Researcher: How does a small protein grip a surface where hydrophobic side chains lie among charged groups and exposed loop backbone? The target is a TPM domain-containing protein from Desulfobulbaceae, and the binder is an 82-residue minibinder.

Target sequence: MKNKKIEALYQETMVFLRYAVPEKNLSGAMQVVDRYREDIPGLLLLREYYRSLPEVREEAVERVVEMASYQGVMLFAVITEGYEYLYVVEKERVVYIGESGHEVDEELLAFFGFPAHEDYHRACRLLREHEVYRGTSKAASGRCPACFALEGEFHQFGCPVEVCPWCFGQLNRCNCRFDQLGVEQIGDEKEIARFQRLLTEKGRIRFRQDQAPAYPGLGDGLDPGDPAA

Starting binder: MSEFEREALAAVEEIFDEFEEEKGLPVEILLLPVELDGGLRYYLEFSVELLDTGEKERSSIFFTPESLDDAIDYVEDFVDEF

Modelled complex:
């Protein structure tokens, strides 16, 4: 399942890349994509870059840098010979936000934990000296394999790895969503929204690397929760 | 219902139609569009009734058009449990 998605992302990225950059740069560009062959965020990012080139510039990516992350949302810089392009990656969505050093919303800065615009601009000026984004792995990255939350962060809402705070089973498989709503079946969006509020009020369980991942195909109900709770 | 919703539901129904034919267990499927975190998501809820006990085994997943294949894989993994 994860391998099928990764292979599809990889093949799509390579297709877009071959039409996006001059032939002399293809080998180097492919090596950068190959670095992220096992990494969904990196492949999503590079697919979007080559699918929709910023400013219609036919440039090969030389480096990818992770500038910041919070709650599974990642701020990346895609670095070419001449430019640095900034992207936000959230689950399956990739949003281009502009070239390095451009003005960004106060809300974006606050979300990623930049204390002031000066800190953001300094990070932008250091991009080419920054270590490359190394990608993620299930255990080695410290991130949730489904939603990419870091150790100690909340999962993205709806993450299949998230543990239920009522029964300590898998949140999206247990019956607590029905019990807490007082329904036999969820029937509309309002009930989903109400459940989200009830879950938040109860106290959502943060990602821990020792959680039994339930998605895809891992540990459905194998670990009913953390007995220390 | 949007064109994507029809596509997604049809793909899920195909899996469960084959499952019902093979196993003879009742299935329920629900697909809801949901606005979450400023973006449109799809909530898929499904269940299988175990005829020997009358109990329902239920599961759910959120997905987007970009992650439909993940949702399909999740459903395929679920039906393989039975």
């Amino acid at each position: 399942m994860k391998n099928k998605k990764i292979e599809a992302l990889y093949q799509e990225t390579m297709v877009f890349l071959r039409y996006a950059v001059p032939e002399k740069n293809l080998s180097g560009a492919m090596q950068v994509v190959d670095r992220y062959r096992e990494d969904i965020p990196g492949l999503l990012l590079l697919r979007e870059y080559y699918r929709s080139l910023p400013e219609v510039r036919e440039e090969a990516v030389e480096r990818v840098v992770e500038m910041a992350s919070y709650q599974g949302v990642m701020l990346f810089a895609v670095i070419t010979e001449g430019y640095e392009y900034l992207y936000v990656v959230e689950k399956e969505r990739v949003v281009y936000i502009g070239e390095s050093g451009h003005e960004v919303d106060e809300e974006l800065l606050a979300f990623f934990g930049f204390p002031a615009h000066e800190d953001y601009h300094r990070a932008c000026r250091l991009l080419r000296e920054h270590e490359v984004y190394r990608g993620t792995s299930k255990a080695a990255s410290g991130r949730c394999p489904a939603c990419f939350a870091l150790e100690g962060e909340f999962h993205q809402f709806g993450c299949p790895v998230e543990v239920c705070p009522w029964c300590f089973g898998q949140l999206n498989r247990c019956n607590c969503r029905f019990d807490q709503l007082g329904v036999e079946q969820i029937g509309d969006e309002k009930e989903i929204a109400r459940f989200q509020r009830l879950l938040t009020e109860k106290g959502r369980i943060r990602f821990r690397q020792d959680q039994a991942p339930a998605y895809p195909g891992l540990g459905d109900g194998l670990d009913p929760g953390d007995p220390a709770a | 219902m949007s064109e994507f919703e029809r596509e997604a539901l049809a793909a899920v129904e195909e899996i469960f139609d084959e499952f019902e034919e093979e196993k003879g267990l009742p299935v329920e499927i629900l697909l809801l569009p949901v606005e979450l975190d400023g973006g449109l998501r799809y909530y898929l809820e499904f269940s299988v009734e175990l005829l020997d006990t009358g109990e329902k085994e239920r599961s759910s997943i959120f997905f987007t058009p970009e992650s439909l294949d993940d949702a399909i894989d999740y459903v395929e993994d679920f039906v393989d449990e039975f």

Modeller: It has to balance nonpolar contact with hydrogen bonding and charge pairing. Every structure and outcome here is a computed prediction, untested by experiment. Each trial is compared with the parent sequence, the best design up to that point.

Researcher: What does L36A do, in a binder loop?

Modeller: L36 rests against target F157. Alanine brings a large predicted loss, and the binder has no reliable placement. A methyl group may be too small to cover the aromatic ring.

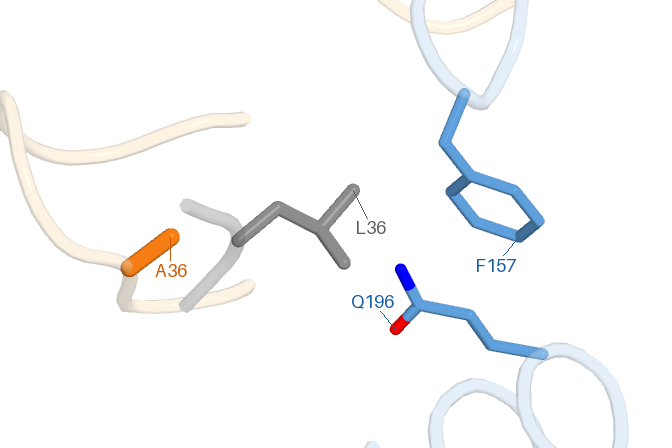
L36A with target F157 and Q196, showing the old side chain in gray, the new one in orange and target residues in blue. Dashes in these pictures mark polar contacts in a single prediction; only those that persist from model to model count as bonds in the text.

Researcher: And L30E, on the binder's first strand?

Modeller: L30 only grazes target Q185 and I186. The change is predicted to be severely damaging, leaving no dependable binding mode. Such light contact explains little, though a charge may be costly beside the nonpolar I186.

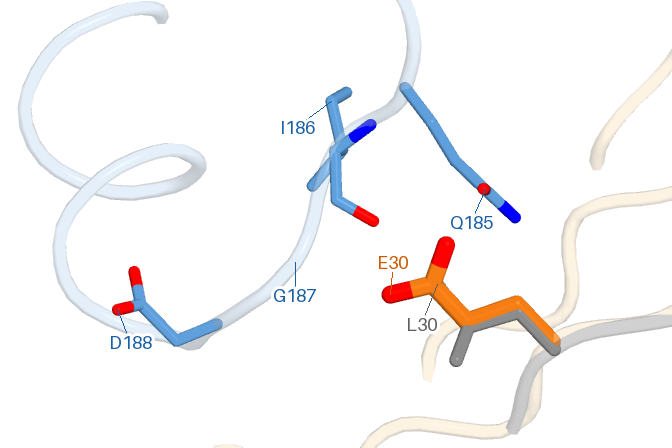
L30E with target Q185, I186, G187 and D188.

Researcher: What about F62S, on the third strand?

Modeller: F62 lies against target F157, G158 and I192. Serine underperforms in silico. It just brushes target Q170 and P216 as the binder shifts, and hydrogen bonds to target E189 and R177 disappear. This patch probably needs a nonpolar partner.

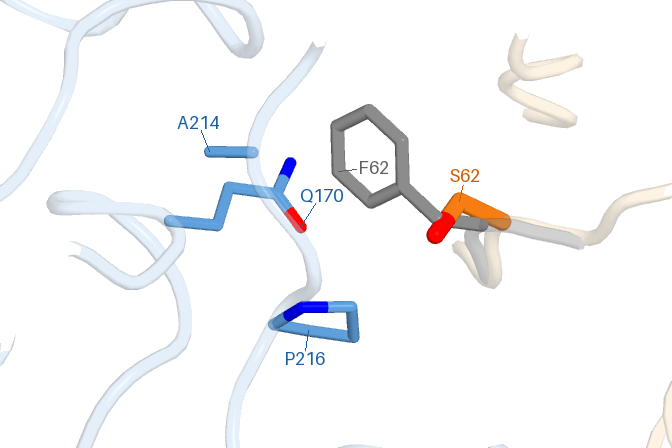
F62S with target Q170, A214 and P216.

Researcher: How does L32I fare, on the first strand?

Modeller: L32 contacts target G187 and D188. The change gives a predicted gain and enters the parent sequence. Isoleucine keeps those neighbours and adds target I186 and I192, so branching nearer the backbone seems to fit this hydrophobic surface better.

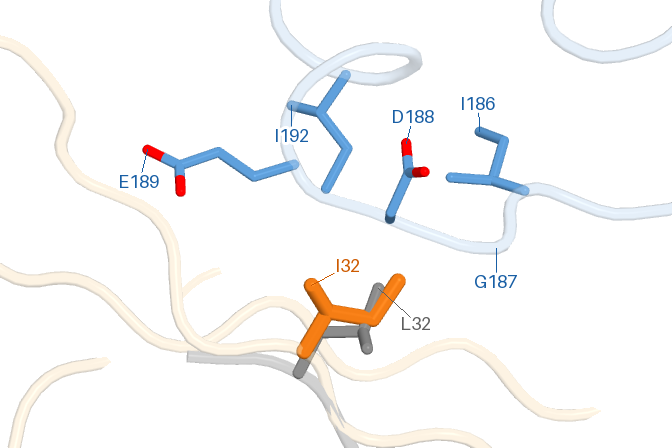
L32I with target I186, G187, D188 and I192.

Researcher: What happens with S60Y, on the third strand?

Modeller: S60 hydrogen-bonds with target N172, including a link between their backbones. Tyrosine is expected to hurt badly, and no clear arrangement of the complex emerges. The ring may be hard to accommodate in this particular parent sequence, but the contacts cannot confirm that.

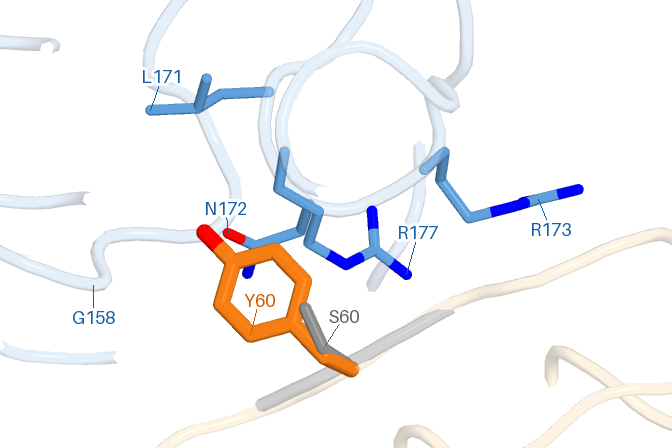
S60Y with target L171, N172, R173 and R177.

Researcher: And V34A, on the first strand?

Modeller: V34 sits against target E189 and I192. Alanine is predicted to be deleterious. The binder adopts a different orientation, with A34 against target P145. Valine's extra bulk may help locate this version of the binder.

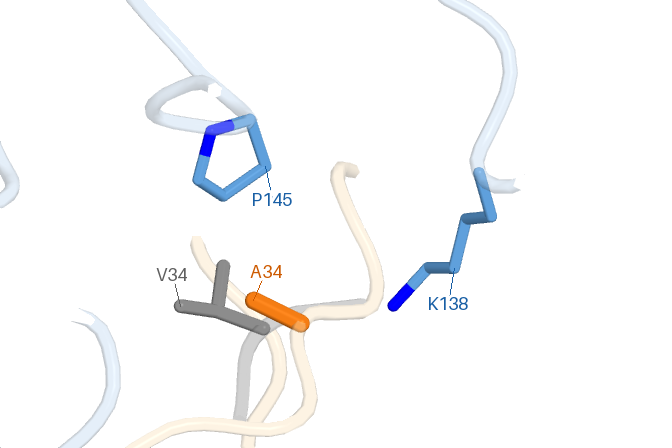
V34A with target K138 and P145.

Researcher: Suppose E7L, in the first helix, comes together with S60Y?

Modeller: E7 has no lasting target contact, and S60 has its hydrogen bonds to target N172. The pair outperforms the parent sequence in silico, and both changes are kept. L7 also lacks a steady partner. Y60 retains the backbone pairing and lies against target N172 and R177, while binder S59 and Y74 gain hydrogen bonds to N172. Since S60Y alone fares poorly, E7L appears to alter how the tyrosine is accommodated, perhaps through the binder's own fold. The contacts do not show how.

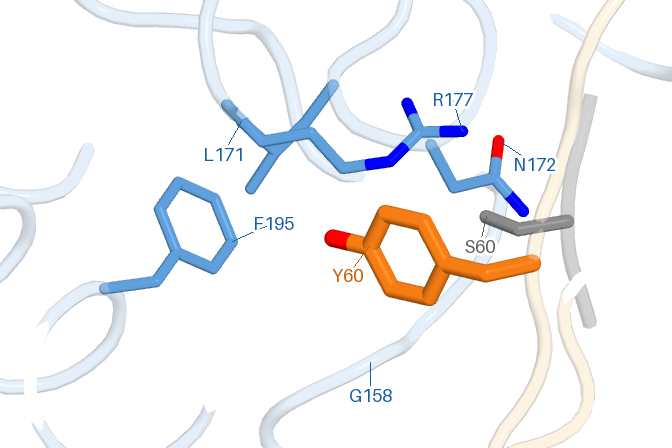
S60Y with target N172, R177 and F195.

Researcher: What about P33E on the first strand with R58L on the third?

Modeller: P33 skims target E189. R58 hydrogen-bonds to target N175 and the E184 backbone, and leans on F178. Together the changes cause a large predicted loss. The binder sits differently, with E33 forming a salt bridge to target K138 and L58 meeting P160 and, through its backbone, N172. Losing arginine's hydrogen bonds or proline's rigidity could be responsible, and this trial cannot separate them.

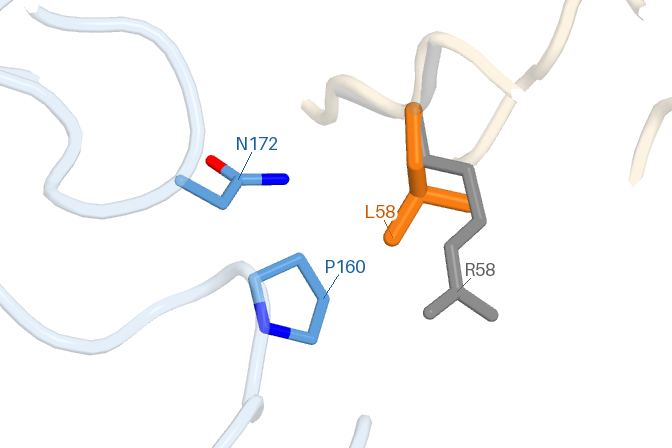
R58L with target P160 and N172.

Researcher: How does V34A behave in the present parent sequence?

Modeller: V34 still touches target E189 and I192. This time alanine is predicted to be neutral, and valine stays. A34 reaches the same residues, and binder L30 picks up target Q185. Perhaps the added contacts around target N172 now hold the binder in place, making size here less important.

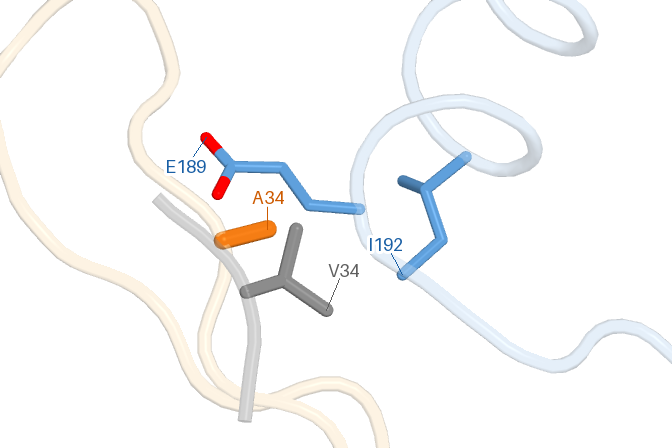
V34A with target E189 and I192.

Researcher: And E5M, in the first helix?

Modeller: E5 makes no persistent contact with the target. Methionine underperforms by a wide margin in silico. It grazes target M1, the binder shifts, and binder Y43 loses its hydrogen bond to target R177. The contacts at this position do not account for so large an effect.

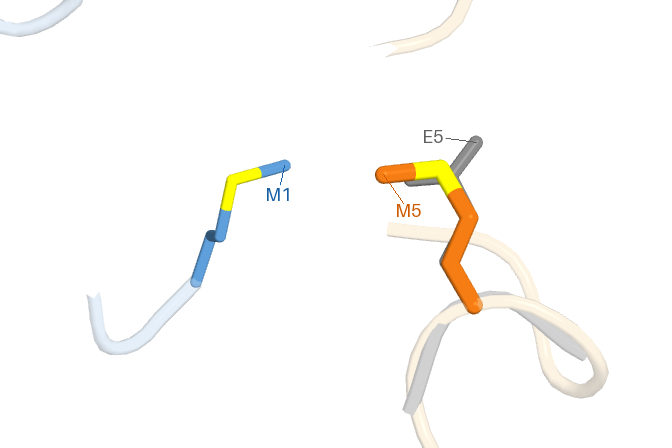
E5M with target M1.

Researcher: What does R58N do?

Modeller: R58 spans target N175, F178 and E184. Asparagine is predicted to be highly deleterious, and the binder cannot be placed with confidence. Although asparagine can donate hydrogen bonds, it probably lacks the reach to make these ones while covering F178.

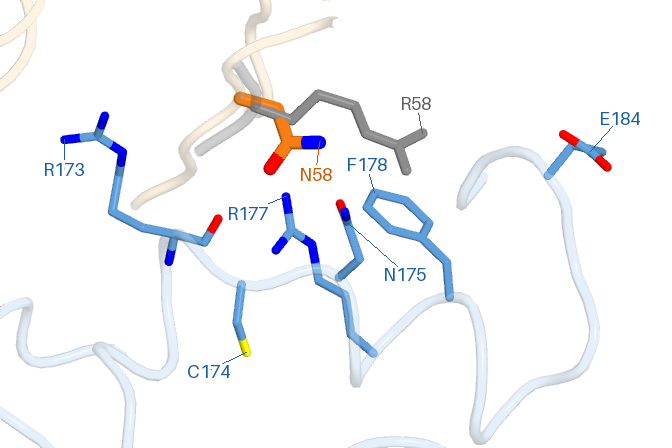
R58N with target N175, F178 and E184.

Researcher: What about I32H, back on the first strand?

Modeller: I32 nestles against target I186, G187, D188 and I192. Histidine produces a large predicted loss. It hydrogen-bonds to the G187 backbone and still touches D188, but gives up both target isoleucines. The binder shifts, and its Y43 loses the bond to target R177. A new polar contact seems a poor exchange for the hydrophobic fit.

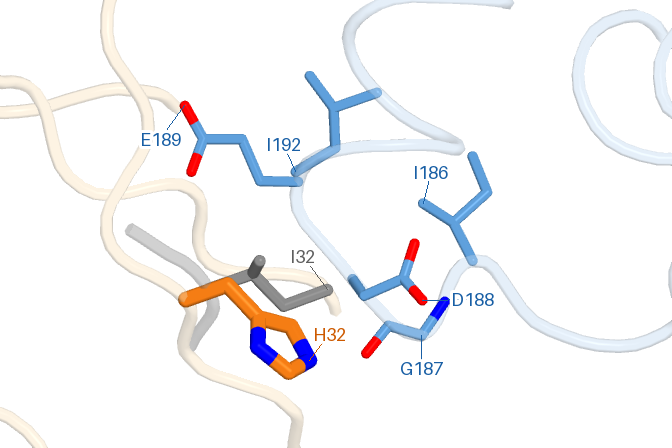
I32H with target I186, G187, D188 and I192.

Researcher: And T53S, in a loop, combined with Y60S?

Modeller: T53 has no steady partner on the target, while Y60 lies against target N172 and R177. The combination is expected to hurt. S53 makes no lasting contact either. S60 keeps the backbone pairing, but the ring's contacts vanish, as do the bonds from binder S59 and Y74 to N172. Added contacts with target Q185 and E92 apparently fail to compensate. Losing tyrosine is the likelier cause, though it is not isolated.

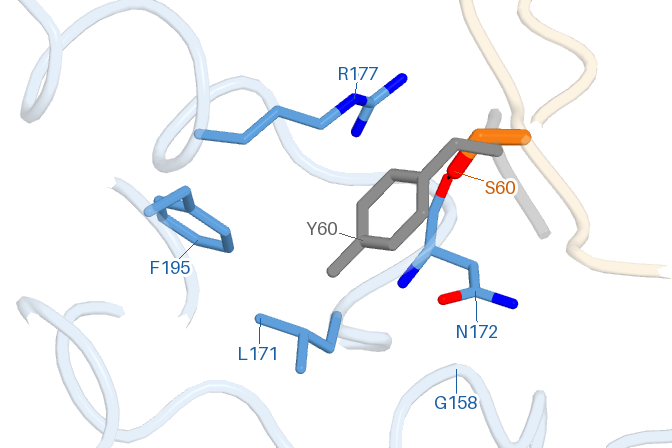
Y60S with target N172, R177 and F195.

Researcher: How does F62V fare?

Modeller: F62 covers target F157, G158 and I192. Valine is predicted to be beneficial and joins the parent sequence. It keeps F157 and G158, binder L30 reaches target G187, and binder Y43 gains contact with F157 while losing its hydrogen bond to target R177. Unlike serine, valine keeps the position nonpolar, and its smaller size may let its neighbours settle closer. That Y43 bond therefore looks dispensable.

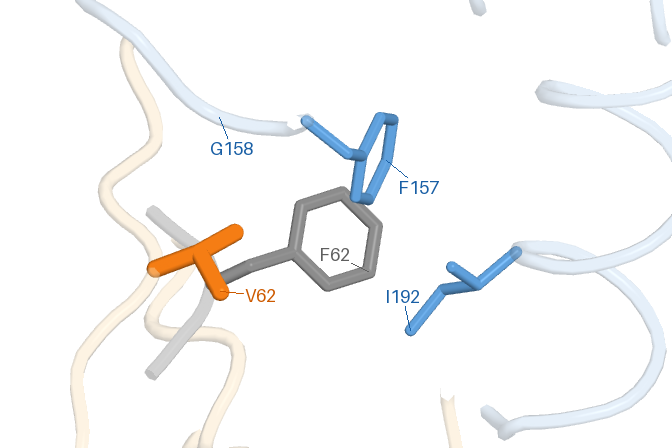
F62V with target F157, G158 and I192.

Researcher: What happens with Y60V plus F78Q, the latter in the second helix?

Modeller: Y60 now touches target F195 as well as N172 and R177, and F78 lies against target R173. The pair is predicted to be very damaging. V60 keeps N172 and R177 but misses F195, and Q78 hydrogen-bonds to R173. Binder Y43 regains its bond to R177, but binder L30, I32 and S59 lose contacts with target G187, I186 and N172, respectively. Reduced aromatic surface is a plausible cause, though neither change can be blamed alone.

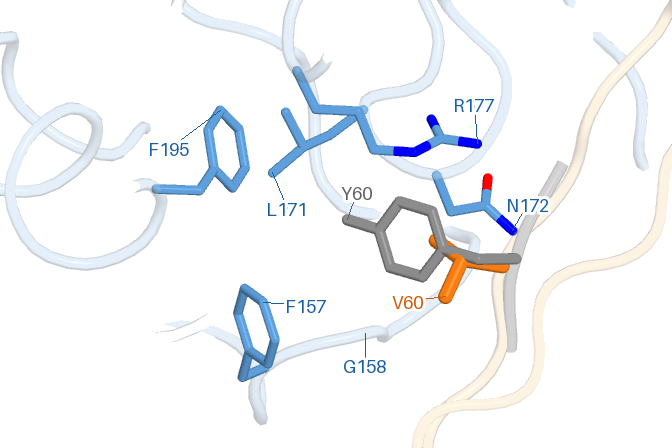
Y60V with target N172, R177 and F195.

Researcher: And D73A, in the second helix?

Modeller: D73 has only glancing contact with target M1. Alanine is predicted to be tolerated, with no real gain, so the parent sequence stands. A73 rests against M1, but that contact probably contributes little.

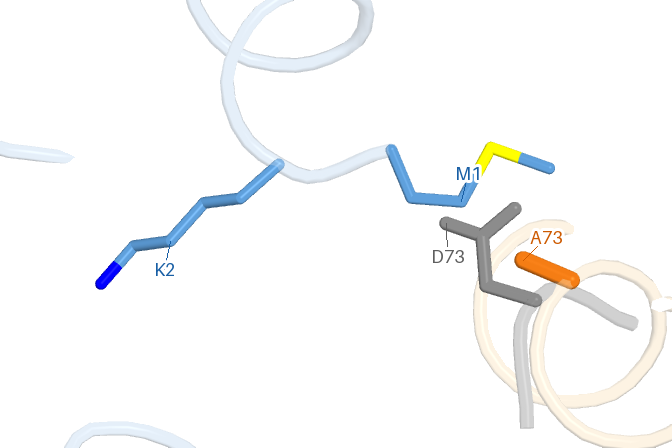
D73A with target M1 and K2.

Researcher: What about D77L, a turn further along?

Modeller: D77 has no stable target contact in this parent sequence. The change is predicted to be neutral and is not kept. Leucine meets target Y215, which suggests that extra nonpolar contact does not pay everywhere.

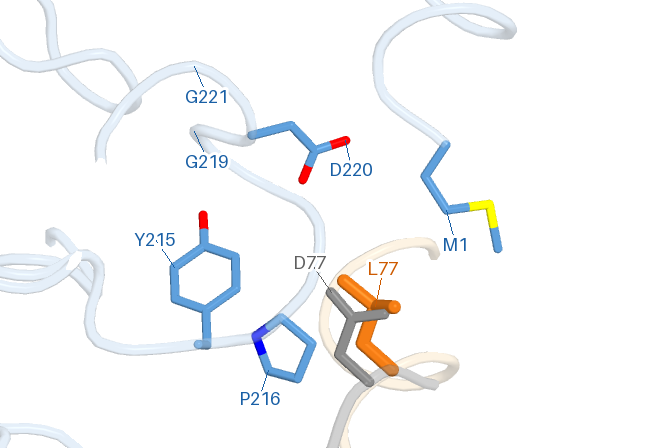
D77L with target M1, Y215 and P216.

Researcher: What does R58T do?

Modeller: R58 still bonds to target N175 and the E184 backbone while lying against F178. The predicted loss is large, with no trustworthy placement of the binder. Threonine, like asparagine, is uncharged and probably too short to bridge these residues.

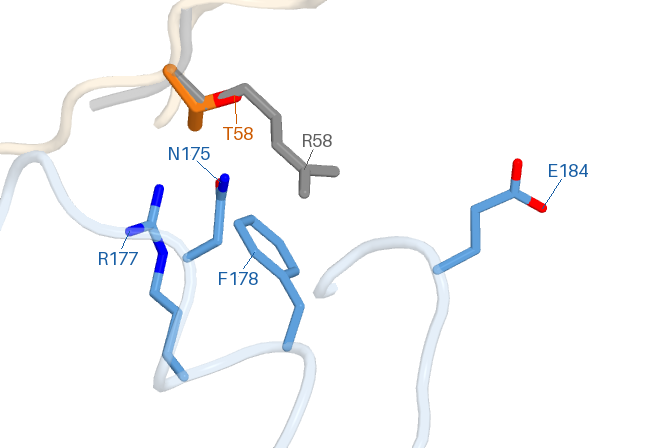
R58T with target N175, F178 and E184.

Researcher: Which design is best overall?

Modeller: The one carrying E7L, L32I, S60Y and F62V. It far outperforms the start in silico, and its interface is predicted with confidence.

Final binder: MSEFERLALAAVEEIFDEFEEEKGLPVEILLIPVELDGGLRYYLEFSVELLDTGEKERSYIVFTPESLDDAIDYVEDFVDEF

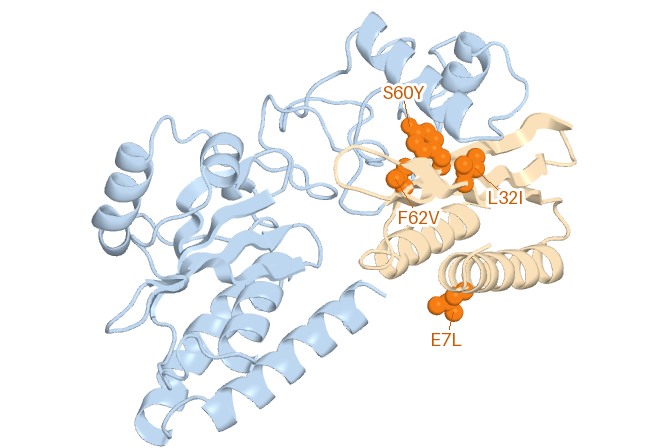
The whole final complex, with the target in pale blue, the binder in pale orange and side chains that differ from the start as orange spheres.

Researcher: So what does this target want from a binder?

Modeller: The predictions favor a sheet that offers both a hydrophobic face and well-placed polar groups. Binder L30, I32, V34, Y43 and V62 cover the surface around target F157, I186, G187 and I192. Among the residues tried, isoleucine suits position 32 best and valine position 62, while 34 accepts alanine only in some backgrounds. Leucine is also favored over alanine at 36, although its contact with F157 is not evident in the final complex.

On the polar side, they favor arginine at binder position 58, reaching target N175, F178 and E184. Position 60 pairs its backbone with target N172, supported by binder S59 and Y74, and tyrosine is favored there when L7 accompanies it. Modelled salt bridges link binder E45 to target R177, binder E57 and E81 to target R173, and binder D70 to target K5, though no trial tests them.

The predictions argue against polar replacements at binder positions 30, 32 and 62, shorter side chains at 58, and removing the rings at 60 and 78 together. They also favor keeping binder E5, despite its lack of steady contact, and show no benefit from added nonpolar contact at 73 or 77.